A glutamate near the end of a helix is the landmark of this site, with framework and CDR2 side chains of the starting nanobody gathered around it. The target is a STAS domain-containing protein from the FCB group of bacteria. Every structure and every effect on binding here comes from computation, with nothing measured at the bench.

Target sequence: MYMAMNERMVNGVMVIELSGKFLNDPQVSDFVDRFSDLKESGAYKVVTDLGGVNYISSAGVGALVGGAKSLREDSGDLKLANLSERTENVLISRLGSVFNIFHTVDEAVNSF

Starting nanobody: QVQLQESGGGLVQPGGSLRLSCAASGSTFPINAMGWYRQTPGNQRELVATINNEGKTLYADSLKGRFTISRENAENTVYLQMNSLKPEDTAIYYCKYVVIDSRGYLVDYWGQGTQVTVSS

This is the structural model for those sequences.
Amino acid sequence: MYMAMNERMVNGVMVIELSGKFLNDPQVSDFVDRFSDLKESGAYKVVTDLGGVNYISSAGVGALVGGAKSLREDSGDLKLANLSERTENVLISRLGSVFNIFHTVDEAVNSF
Amino acid sequence: QVQLQESGGGLVQPGGSLRLSCAASGSTFPINAMGWYRQTPGNQRELVATINNEGKTLYADSLKGRFTISRENAENTVYLQMNSLKPEDTAIYYCKYVVIDSRGYLVDYWGQGTQVTVSS
Repeated sequence: MYMAMNERMVNGVMVIELSGKFLNDPQVSDFVDRFSDLKESGAYKVVTDLGGVNYISSAGVGALVGGAKSLREDSGDLKLANLSERTENVLISRLGSVFNIFHTVDEAVNSF
Repeated sequence: QVQLQESGGGLVQPGGSLRLSCAASGSTFPINAMGWYRQTPGNQRELVATINNEGKTLYADSLKGRFTISRENAENTVYLQMNSLKPEDTAIYYCKYVVIDSRGYLVDYWGQGTQVTVSS
């Protein structure tokens, strides 16, 4: 299984780079497990770069929602960036303004 | 290449105390976070405590108040003070460093583990 997730620090903000299809297992389980590890290491300002994501399932959306809620409890956030127009339209039409969404990773990082 | 050296483990009676230390060598990369995890046979490693580069600490809920994590900035060393030890604390304790590599990516390094045994 190719790993489709990498993490880097940009100006005190953690950027999670995702690519591929965010289907049920193992992609969603891997994200949830790694996200938990990152929180354990003190992450609270997070940007998820979706530039490489060409499809996201209901379970994938749920994982992102859960992540955002969890970080907001710690005065942080999980922000989304670099979405395709298709993915962005799906998220907005299903959930409204649940996420803080940005065109670029840099814009999302600077919003903190 | 980061090399981690753990020390301070051993055998102790219930109610006793131990101080674990973990020192990093061989790296000039910034350290984003340091921590301690523990593992019993047949189980996954579990969080004990972490401390990040801003000094924020996190503890497993069940260990809060008995264990204290600290770091020595000048020596890239992390400590775990374990007080009021119980037999259930018997485990291999691993240190973990999260390092920022030259490309800005996070890389996890693990120590070799040190045995802590709490028995009457």

Numbering runs sequentially along each chain, without an antibody scheme. The glutamate is target Glu40, met by binder Tyr37, Leu47, Thr50 and Leu58. Nearby, CDR3 pairs backbone to backbone with the target strand carrying Glu7 and Met9, and binder Asp108 forms a salt bridge with target Arg34. Each round edits the working design, meaning the best nanobody so far.

Round 1 changes alanine 33 to valine and leucine 106 to phenylalanine. Ala33, in CDR1, rests on target Ser41, while Leu106, in CDR3, pairs with the backbone of target Glu7 and touches Met14. By the model's reckoning, the variant is a far weaker binder than the starting design. It has no reliable pose. Both side chains grow, so crowding is plausible at either position.

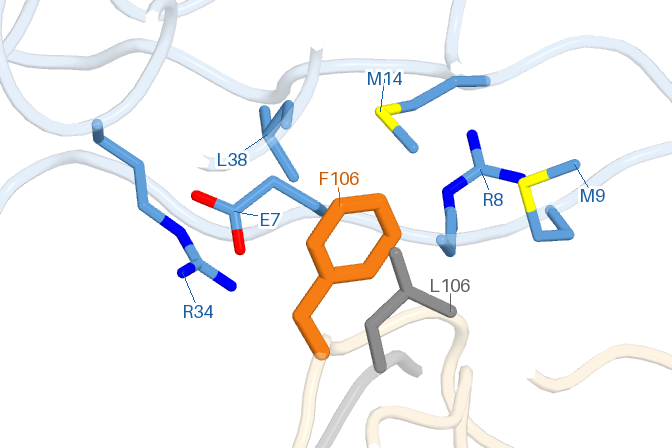
Leucine 106 to phenylalanine, overlaid on the earlier pose near target Met9, Met14 and Leu38, with the old side chain gray, the new one orange and target residues blue. Only one of the repeated predictions is pictured each time, with dashes for its possible hydrogen bonds; the description keeps to bonds found in a majority of the models.

Round 2 changes lysine 96 to isoleucine and leucine 106 to asparagine. Lys96, in CDR3, sits near the like charge of target Arg34, and Leu106 lies against target Glu7 and Met14. Predicted binding after these edits is sharply reduced. No convincing complex forms, and any relief of repulsion may be outweighed by putting a polar amide against methionine.

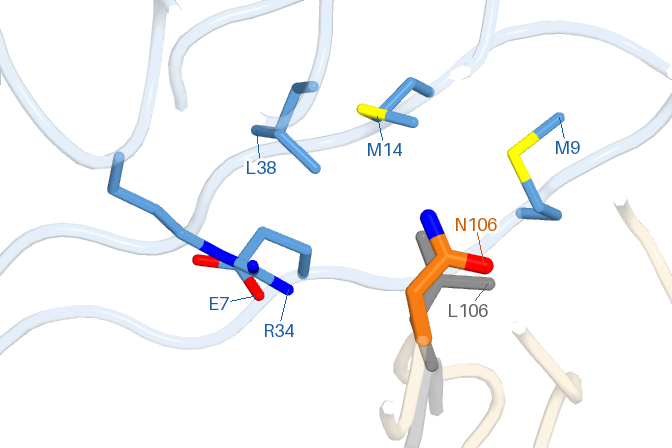
Leucine 106 to asparagine, overlaid on the earlier pose near target Glu7, Met14 and Leu38.

Round 3 changes leucine 106 to histidine and aspartate 108 to threonine, replacing CDR3's partners for target Met14 and Arg34. Modelled engagement of the target persists about unchanged, and the starting design stays. The pose is different, however: His106 hydrogen-bonds to target Asn100 and pairs with the Ile101 backbone, while Thr108 touches target Ser111. The tie therefore says little about how these residues suit the original site.

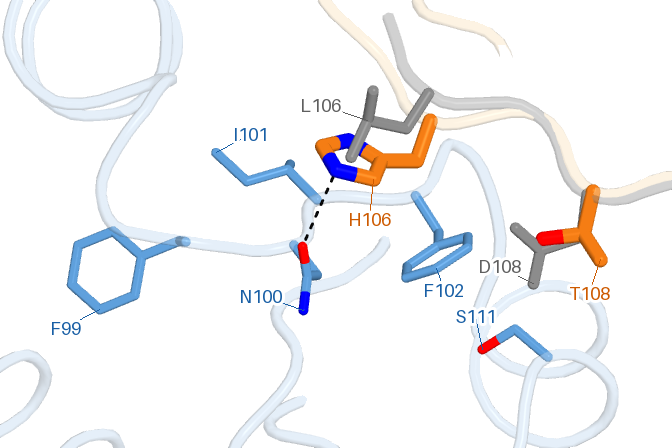
Leucine 106 to histidine and aspartate 108 to threonine near target Asn100, Phe102 and Ser111, with the old binder overlaid on the new pose.

Round 4 changes asparagine 32 to phenylalanine, lysine 56 to arginine and tyrosine 105 to arginine, one in each CDR. Asn32 and Lys56 only graze target Met9 and Gly42, respectively. Tyr105 lies against target Asn6 and Arg8 and hydrogen-bonds to Glu17. On this prediction, the edits would make binding stronger, and all three enter the working design.

Phe32 settles against target Met9, Ser41, Gly42 and Ala43. Arg56 lies on target Tyr44 and hydrogen-bonds to the Asp74 backbone, while Arg105 touches target Glu7. Binder Asn52 also gains a hydrogen bond to the backbone of target Gly42. A ring covering methionine and a loop of small residues could explain the gain, as could arginine's reach, but this round cannot divide the credit.

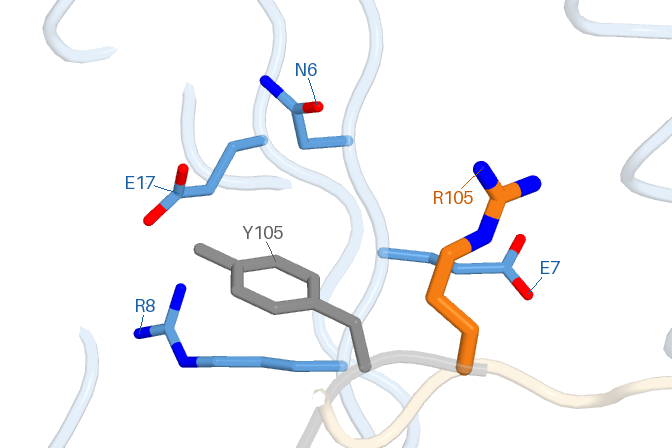
Tyrosine 105 to arginine, with target Asn6, Glu7, Arg8 and Glu17.

Round 5 changes arginine 56 to valine, arginine 105 to asparagine and leucine 106 to lysine. The arginines contact target Tyr44, Asp74 and Glu7, and Leu106 now sits among target Met9, Met14 and Leu38. The combination is likely a setback, and is dropped. Val56 keeps Tyr44 but loses the Asp74 bond, Asn105 hardly reaches Glu7, and Lys106 moves to target Ser41. Leaving the hydrophobic patch uncovered is a plausible cost.

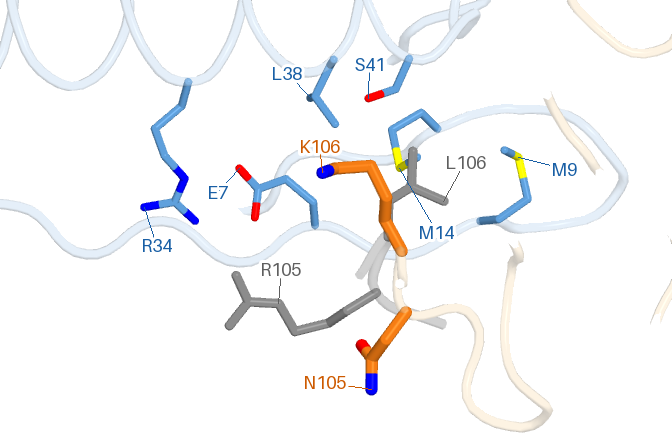
Leucine 106 to lysine and arginine 105 to asparagine, with target Glu7, Met14, Leu38 and Ser41.

Round 6 changes alanine 33 to proline and valine 98 to threonine. Ala33 rests on target Ser41, which Val98 in CDR3 just brushes. The pair is expected to weaken binding greatly. The nanobody cannot be placed with confidence. Proline may distort CDR1, although the added polarity at 98 could also contribute.

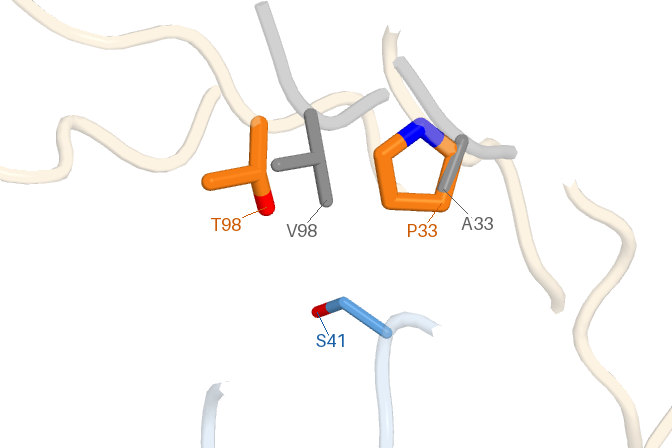
Alanine 33 to proline and valine 98 to threonine, overlaid on the earlier pose beside target Ser41.

Round 7 changes arginine 56 to histidine and arginine 105 to lysine. Arg56 contacts target Tyr44 and Asp74, and Arg105 touches target Glu7. The model makes this about as good a binder as the working design, which is retained. His56 keeps Tyr44 without the Asp74 bond. Lys105 hydrogen-bonds to target Asn6 and the Glu7 backbone, while binder Leu106 loses its backbone bonds, so gains and losses may cancel.

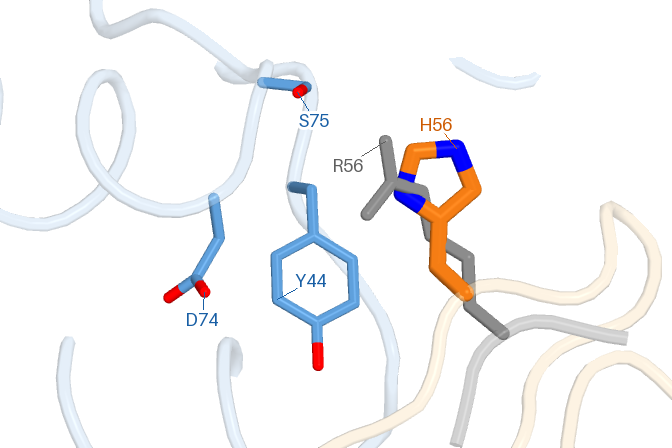
Arginine 56 to histidine, with target Tyr44, Asp74 and Ser75.

Round 8 changes phenylalanine 32 to valine, arginine 56 to lysine and isoleucine 100 to leucine. Phe32 and CDR3's Ile100 both touch target Met9, and Arg56 lies on target Tyr44. Binding after these edits is, tentatively, much reduced. There is no dependable pose to inspect. Losing the ring is the least conservative change, which makes it the natural suspect.

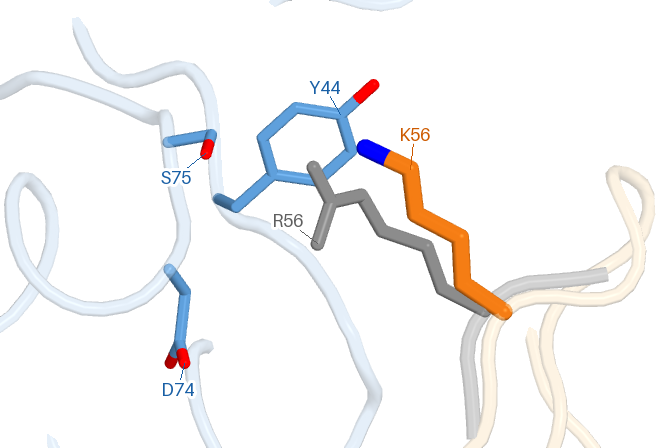
Arginine 56 to lysine, overlaid on the earlier pose near target Tyr44 and Asp74.

Round 9 changes threonine 50 to aspartate and glutamate 54 to arginine, both in CDR2. Thr50 hydrogen-bonds to the backbone of target Glu40, and Glu54 skims target Lys45. Computed engagement wanes steeply, leaving no settled pose. Both edits could bring like charges together, and a charged aspartate cannot donate a hydrogen bond as threonine's hydroxyl does.

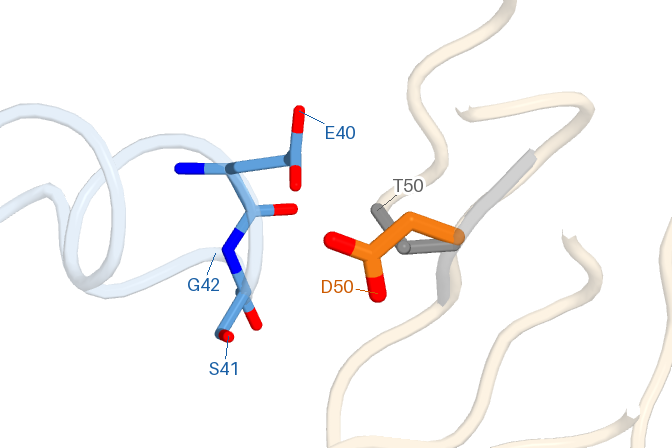
Threonine 50 to aspartate, overlaid on the earlier pose near target Glu40, Ser41 and Gly42.

Round 10 changes alanine 33 to serine and leucine 106 to valine. Ala33 touches target Ser41, and Leu106 covers target Met9, Met14 and Leu38. On this prediction, the pair would make binding stronger, and both edits are carried forward.

Ser33 keeps its contact with Ser41 and adds a hydrogen bond to that residue's backbone. Val106 restores backbone pairing with target Glu7 and touches Arg8 and Met14. Binder Thr50 now nestles against target Glu40 and Ser41, although binder Lys96 is again near target Arg34. Serine probably adds a bond for little bulk, while beta-branched valine may favor the extended backbone that strand pairing needs.

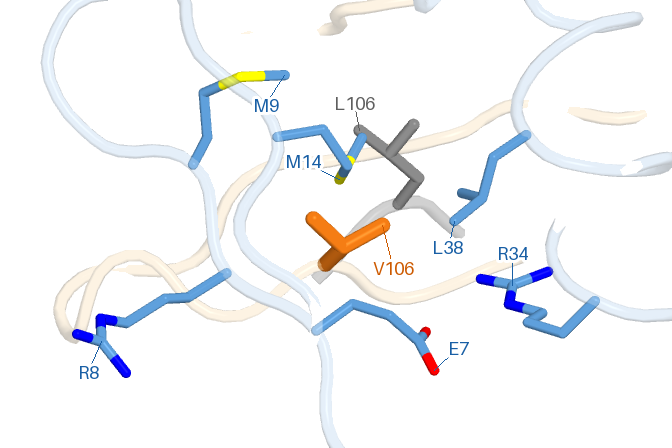
Leucine 106 to valine, with target Glu7, Arg8, Met9 and Met14.

Round 11 changes phenylalanine 32 to tyrosine, serine 33 to aspartate and lysine 96 to glutamate. Phe32 covers target Met9 and the Gly42 loop, Ser33 bonds to target Ser41, and Lys96 neighbors target Arg34. This is likely a major setback. No trustworthy pose emerges. The charge reversal at 96 looks attractive on paper, but burying a carboxylate near target Glu40, or an extra hydroxyl on the ring, may cost more.

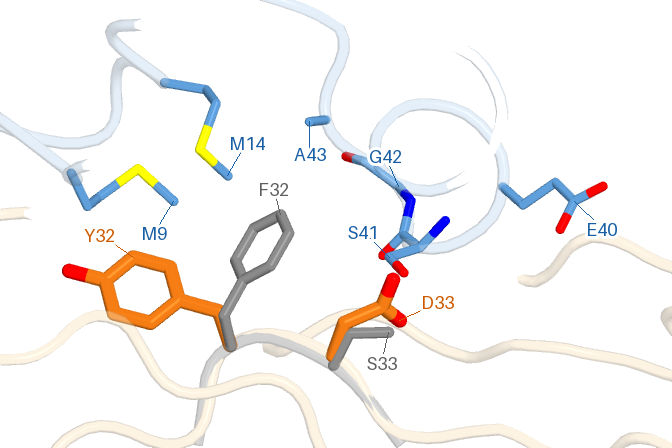
Phenylalanine 32 to tyrosine and serine 33 to aspartate, overlaid on the earlier pose near target Met9, Glu40 and Ser41.

Round 12 changes asparagine 52 to glutamate and valine 106 to glutamine. Asn52, in CDR2, bonds to the backbone of target Gly42, and Val106 lies along target Glu7, Arg8 and Met14. These edits are expected to weaken binding severely. The placement becomes uncertain, perhaps because glutamate lacks asparagine's donor group and glutamine is too polar for the methionine surface.

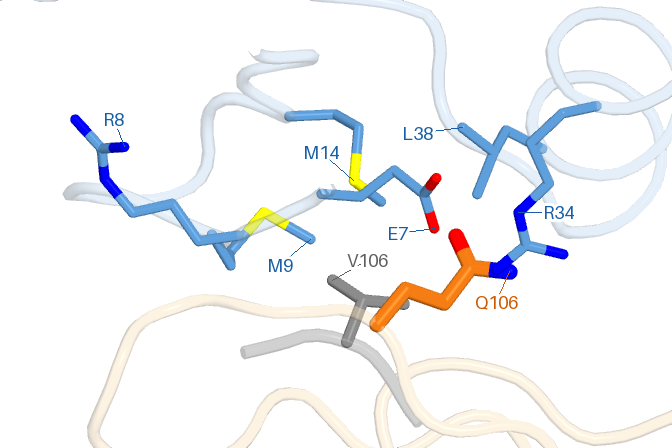
Valine 106 to glutamine, overlaid on the earlier pose near target Glu7, Arg8 and Met14.

Round 13 changes arginine 103 to glycine and valine 106 to leucine. Arg103, in CDR3, has no lasting target contact, while Val106 pairs with target Glu7. By the model's estimate, this binder is weaker than the working design. Leu106 touches target Met9 and Met14 but loses the backbone pairing. That supports a role for valine in round 10, although glycine could also be loosening the loop.

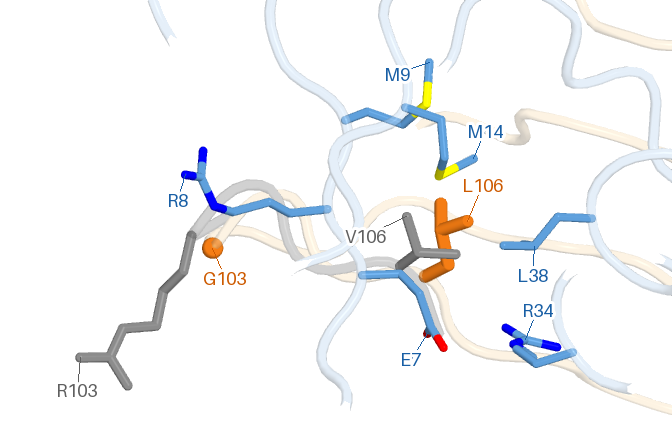
Valine 106 to leucine and arginine 103 to glycine, with target Glu7, Met9 and Met14.

Round 14 changes isoleucine 100 to methionine and aspartate 108 to leucine. Ile100 touches target Met9, and Asp108 forms the salt bridge with target Arg34. Predicted binding afterward is greatly reduced. Met100 still reaches Met9, but Leu108 finds no steady partner, so the missing salt bridge is the likelier cause.

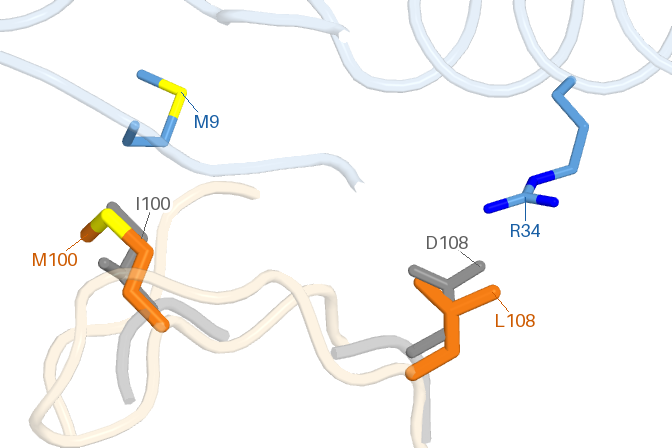
Isoleucine 100 to methionine and aspartate 108 to leucine, with target Met9 and Arg34.

Round 15 changes serine 33 to tryptophan, arginine 56 to histidine and leucine 58 to alanine. The old residues rest on target Ser41, Tyr44 and Glu40, respectively. Modelled engagement falls away sharply, and no pose is credible. Histidine was tolerated in round 7, so suspicion falls on tryptophan's bulk, the loss of cover for Glu40, or both.

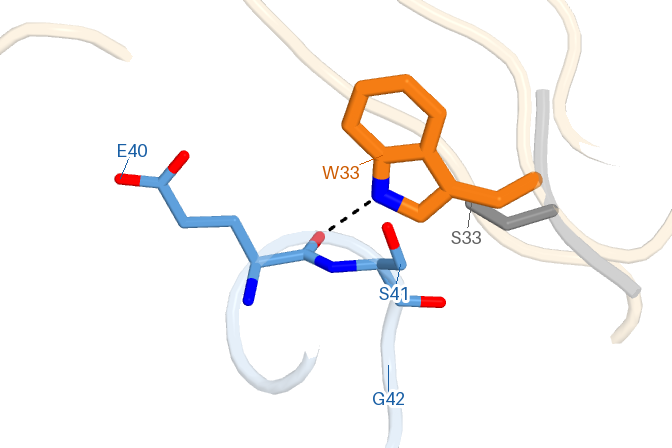
Serine 33 to tryptophan, with target Glu40, Ser41 and Gly42.

Round 16 changes arginine 56 to lysine and isoleucine 100 to leucine. Arg56 contacts target Tyr44 and Asp74, and Ile100 touches target Met9. On this prediction, binding would be essentially no different, and the working design stands. The Tyr44 and Met9 contacts survive, while the Asp74 bond appears dispensable. Both edits also featured in round 8, so that loss now points to phenylalanine 32 to valine, allowing for the changed background.

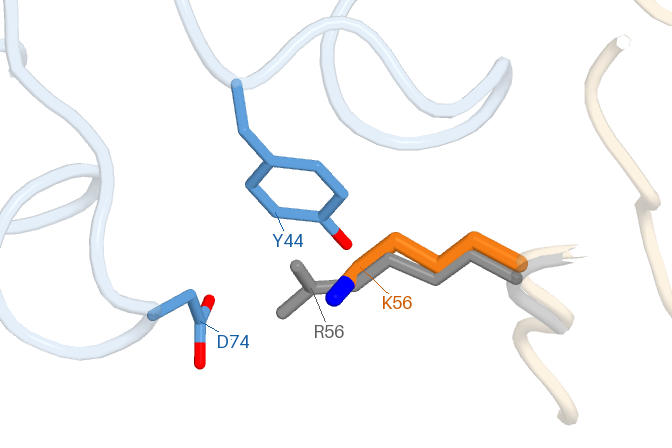
Arginine 56 to lysine, with target Tyr44 and Asp74.

Round 17 changes valine 98 to isoleucine and isoleucine 100 to methionine. Val98 grazes target Ser41, and Ile100 lies against target Met9. This is likely a wash, and neither edit is kept. Ile98 only brushes target Leu38 and Ser41, and Met100 holds the Met9 contact. With methionine tolerated here, the loss in round 14 is best attributed to replacing binder Asp108.

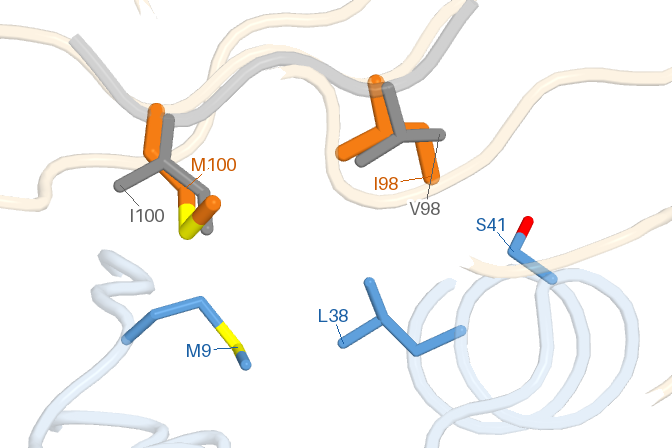
Isoleucine 100 to methionine and valine 98 to isoleucine, with target Met9, Leu38 and Ser41.

Round 18 changes phenylalanine 32 to asparagine, asparagine 52 to glutamine and arginine 105 to valine. Phe32 and Asn52 both meet the target's Gly42 loop, while Arg105 now only skims target Glu7 and Arg8. The set is expected to weaken binding drastically. No clear pose remains, plausibly because neighboring holds on the same loop are disturbed together.

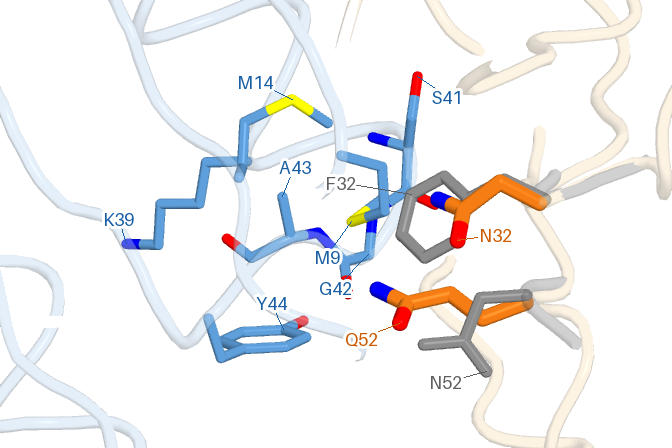
Phenylalanine 32 to asparagine and asparagine 52 to glutamine, overlaid on the earlier pose near target Met9, Gly42 and Ala43.

Round 19 changes phenylalanine 32 to arginine and leucine 58 to threonine. Phe32 covers target Met9 and Ser41 through Ala43, and Leu58, in CDR2, flanks target Glu40. The model rates this a far weaker binder than the working design. The nanobody adopts another pose, with Arg32 bonding to the backbone of target Leu95 and Thr58 scarcely reaching target Ser93. Trading hydrophobic side chains for polar ones probably spoils the original fit.

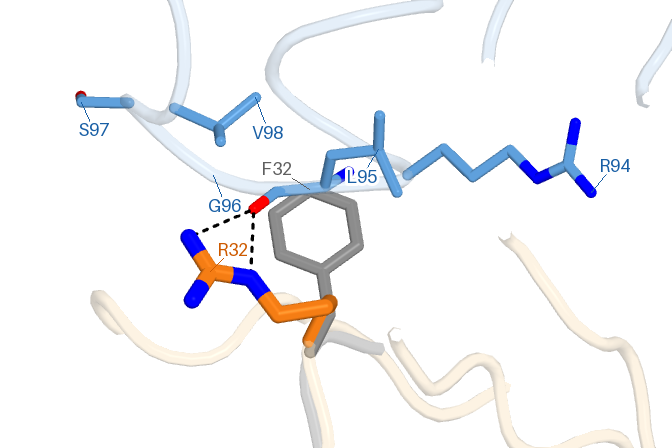
Phenylalanine 32 to arginine near target Arg94, Leu95 and Gly96, with the old binder overlaid on the new pose.

The best design overall comes from round 10. It carries asparagine 32 to phenylalanine, alanine 33 to serine, lysine 56 to arginine, tyrosine 105 to arginine and leucine 106 to valine. It is predicted to bind far better than the start, with a confidently modelled interface.

Final nanobody: QVQLQESGGGLVQPGGSLRLSCAASGSTFPIFSMGWYRQTPGNQRELVATINNEGRTLYADSLKGRFTISRENAENTVYLQMNSLKPEDTAIYYCKYVVIDSRGRVVDYWGQGTQVTVSS

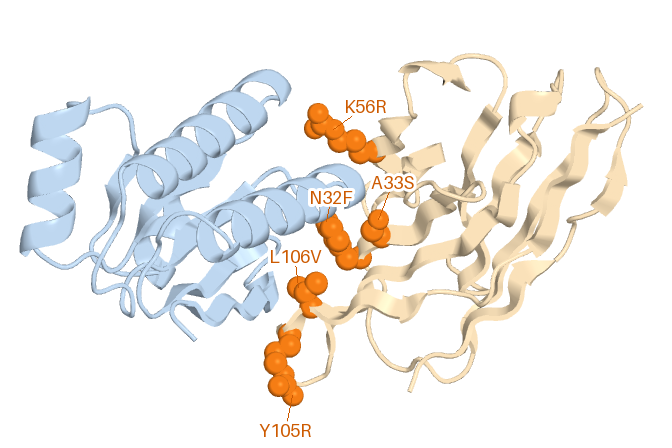
The whole final complex, with the target pale blue, the binder pale orange and side chains that differ from the start as orange spheres.

For this target, the predictions favor a binder that holds the helix end and its loop while pairing with the nearby strand. That means phenylalanine at 32 over target Met9 and the loop, a small residue such as serine at 33, and neutral hydrogen-bond donors at 50 and 52 for the target backbone. Binder Tyr37, Leu47 and Leu58 surround target Glu40, though the first two were never varied. In CDR3, the favored arrangement has Gly104 and a compact, hydrophobic Val106 pairing with the strand, and Asp108 facing target Arg34.

There is more latitude at binder position 56, where arginine, lysine and histidine all reach target Tyr44, and at 100, where isoleucine, leucine and methionine all cover target Met9. The predictions argue against bulk or proline at 33, acidic side chains facing target Glu40 through Gly42, polar residues at 106 in this pose, and giving up the ring at 32 or the salt bridge at 108. Because every round combines edits, these preferences are inferences, firmest for binder Phe32 and Asp108.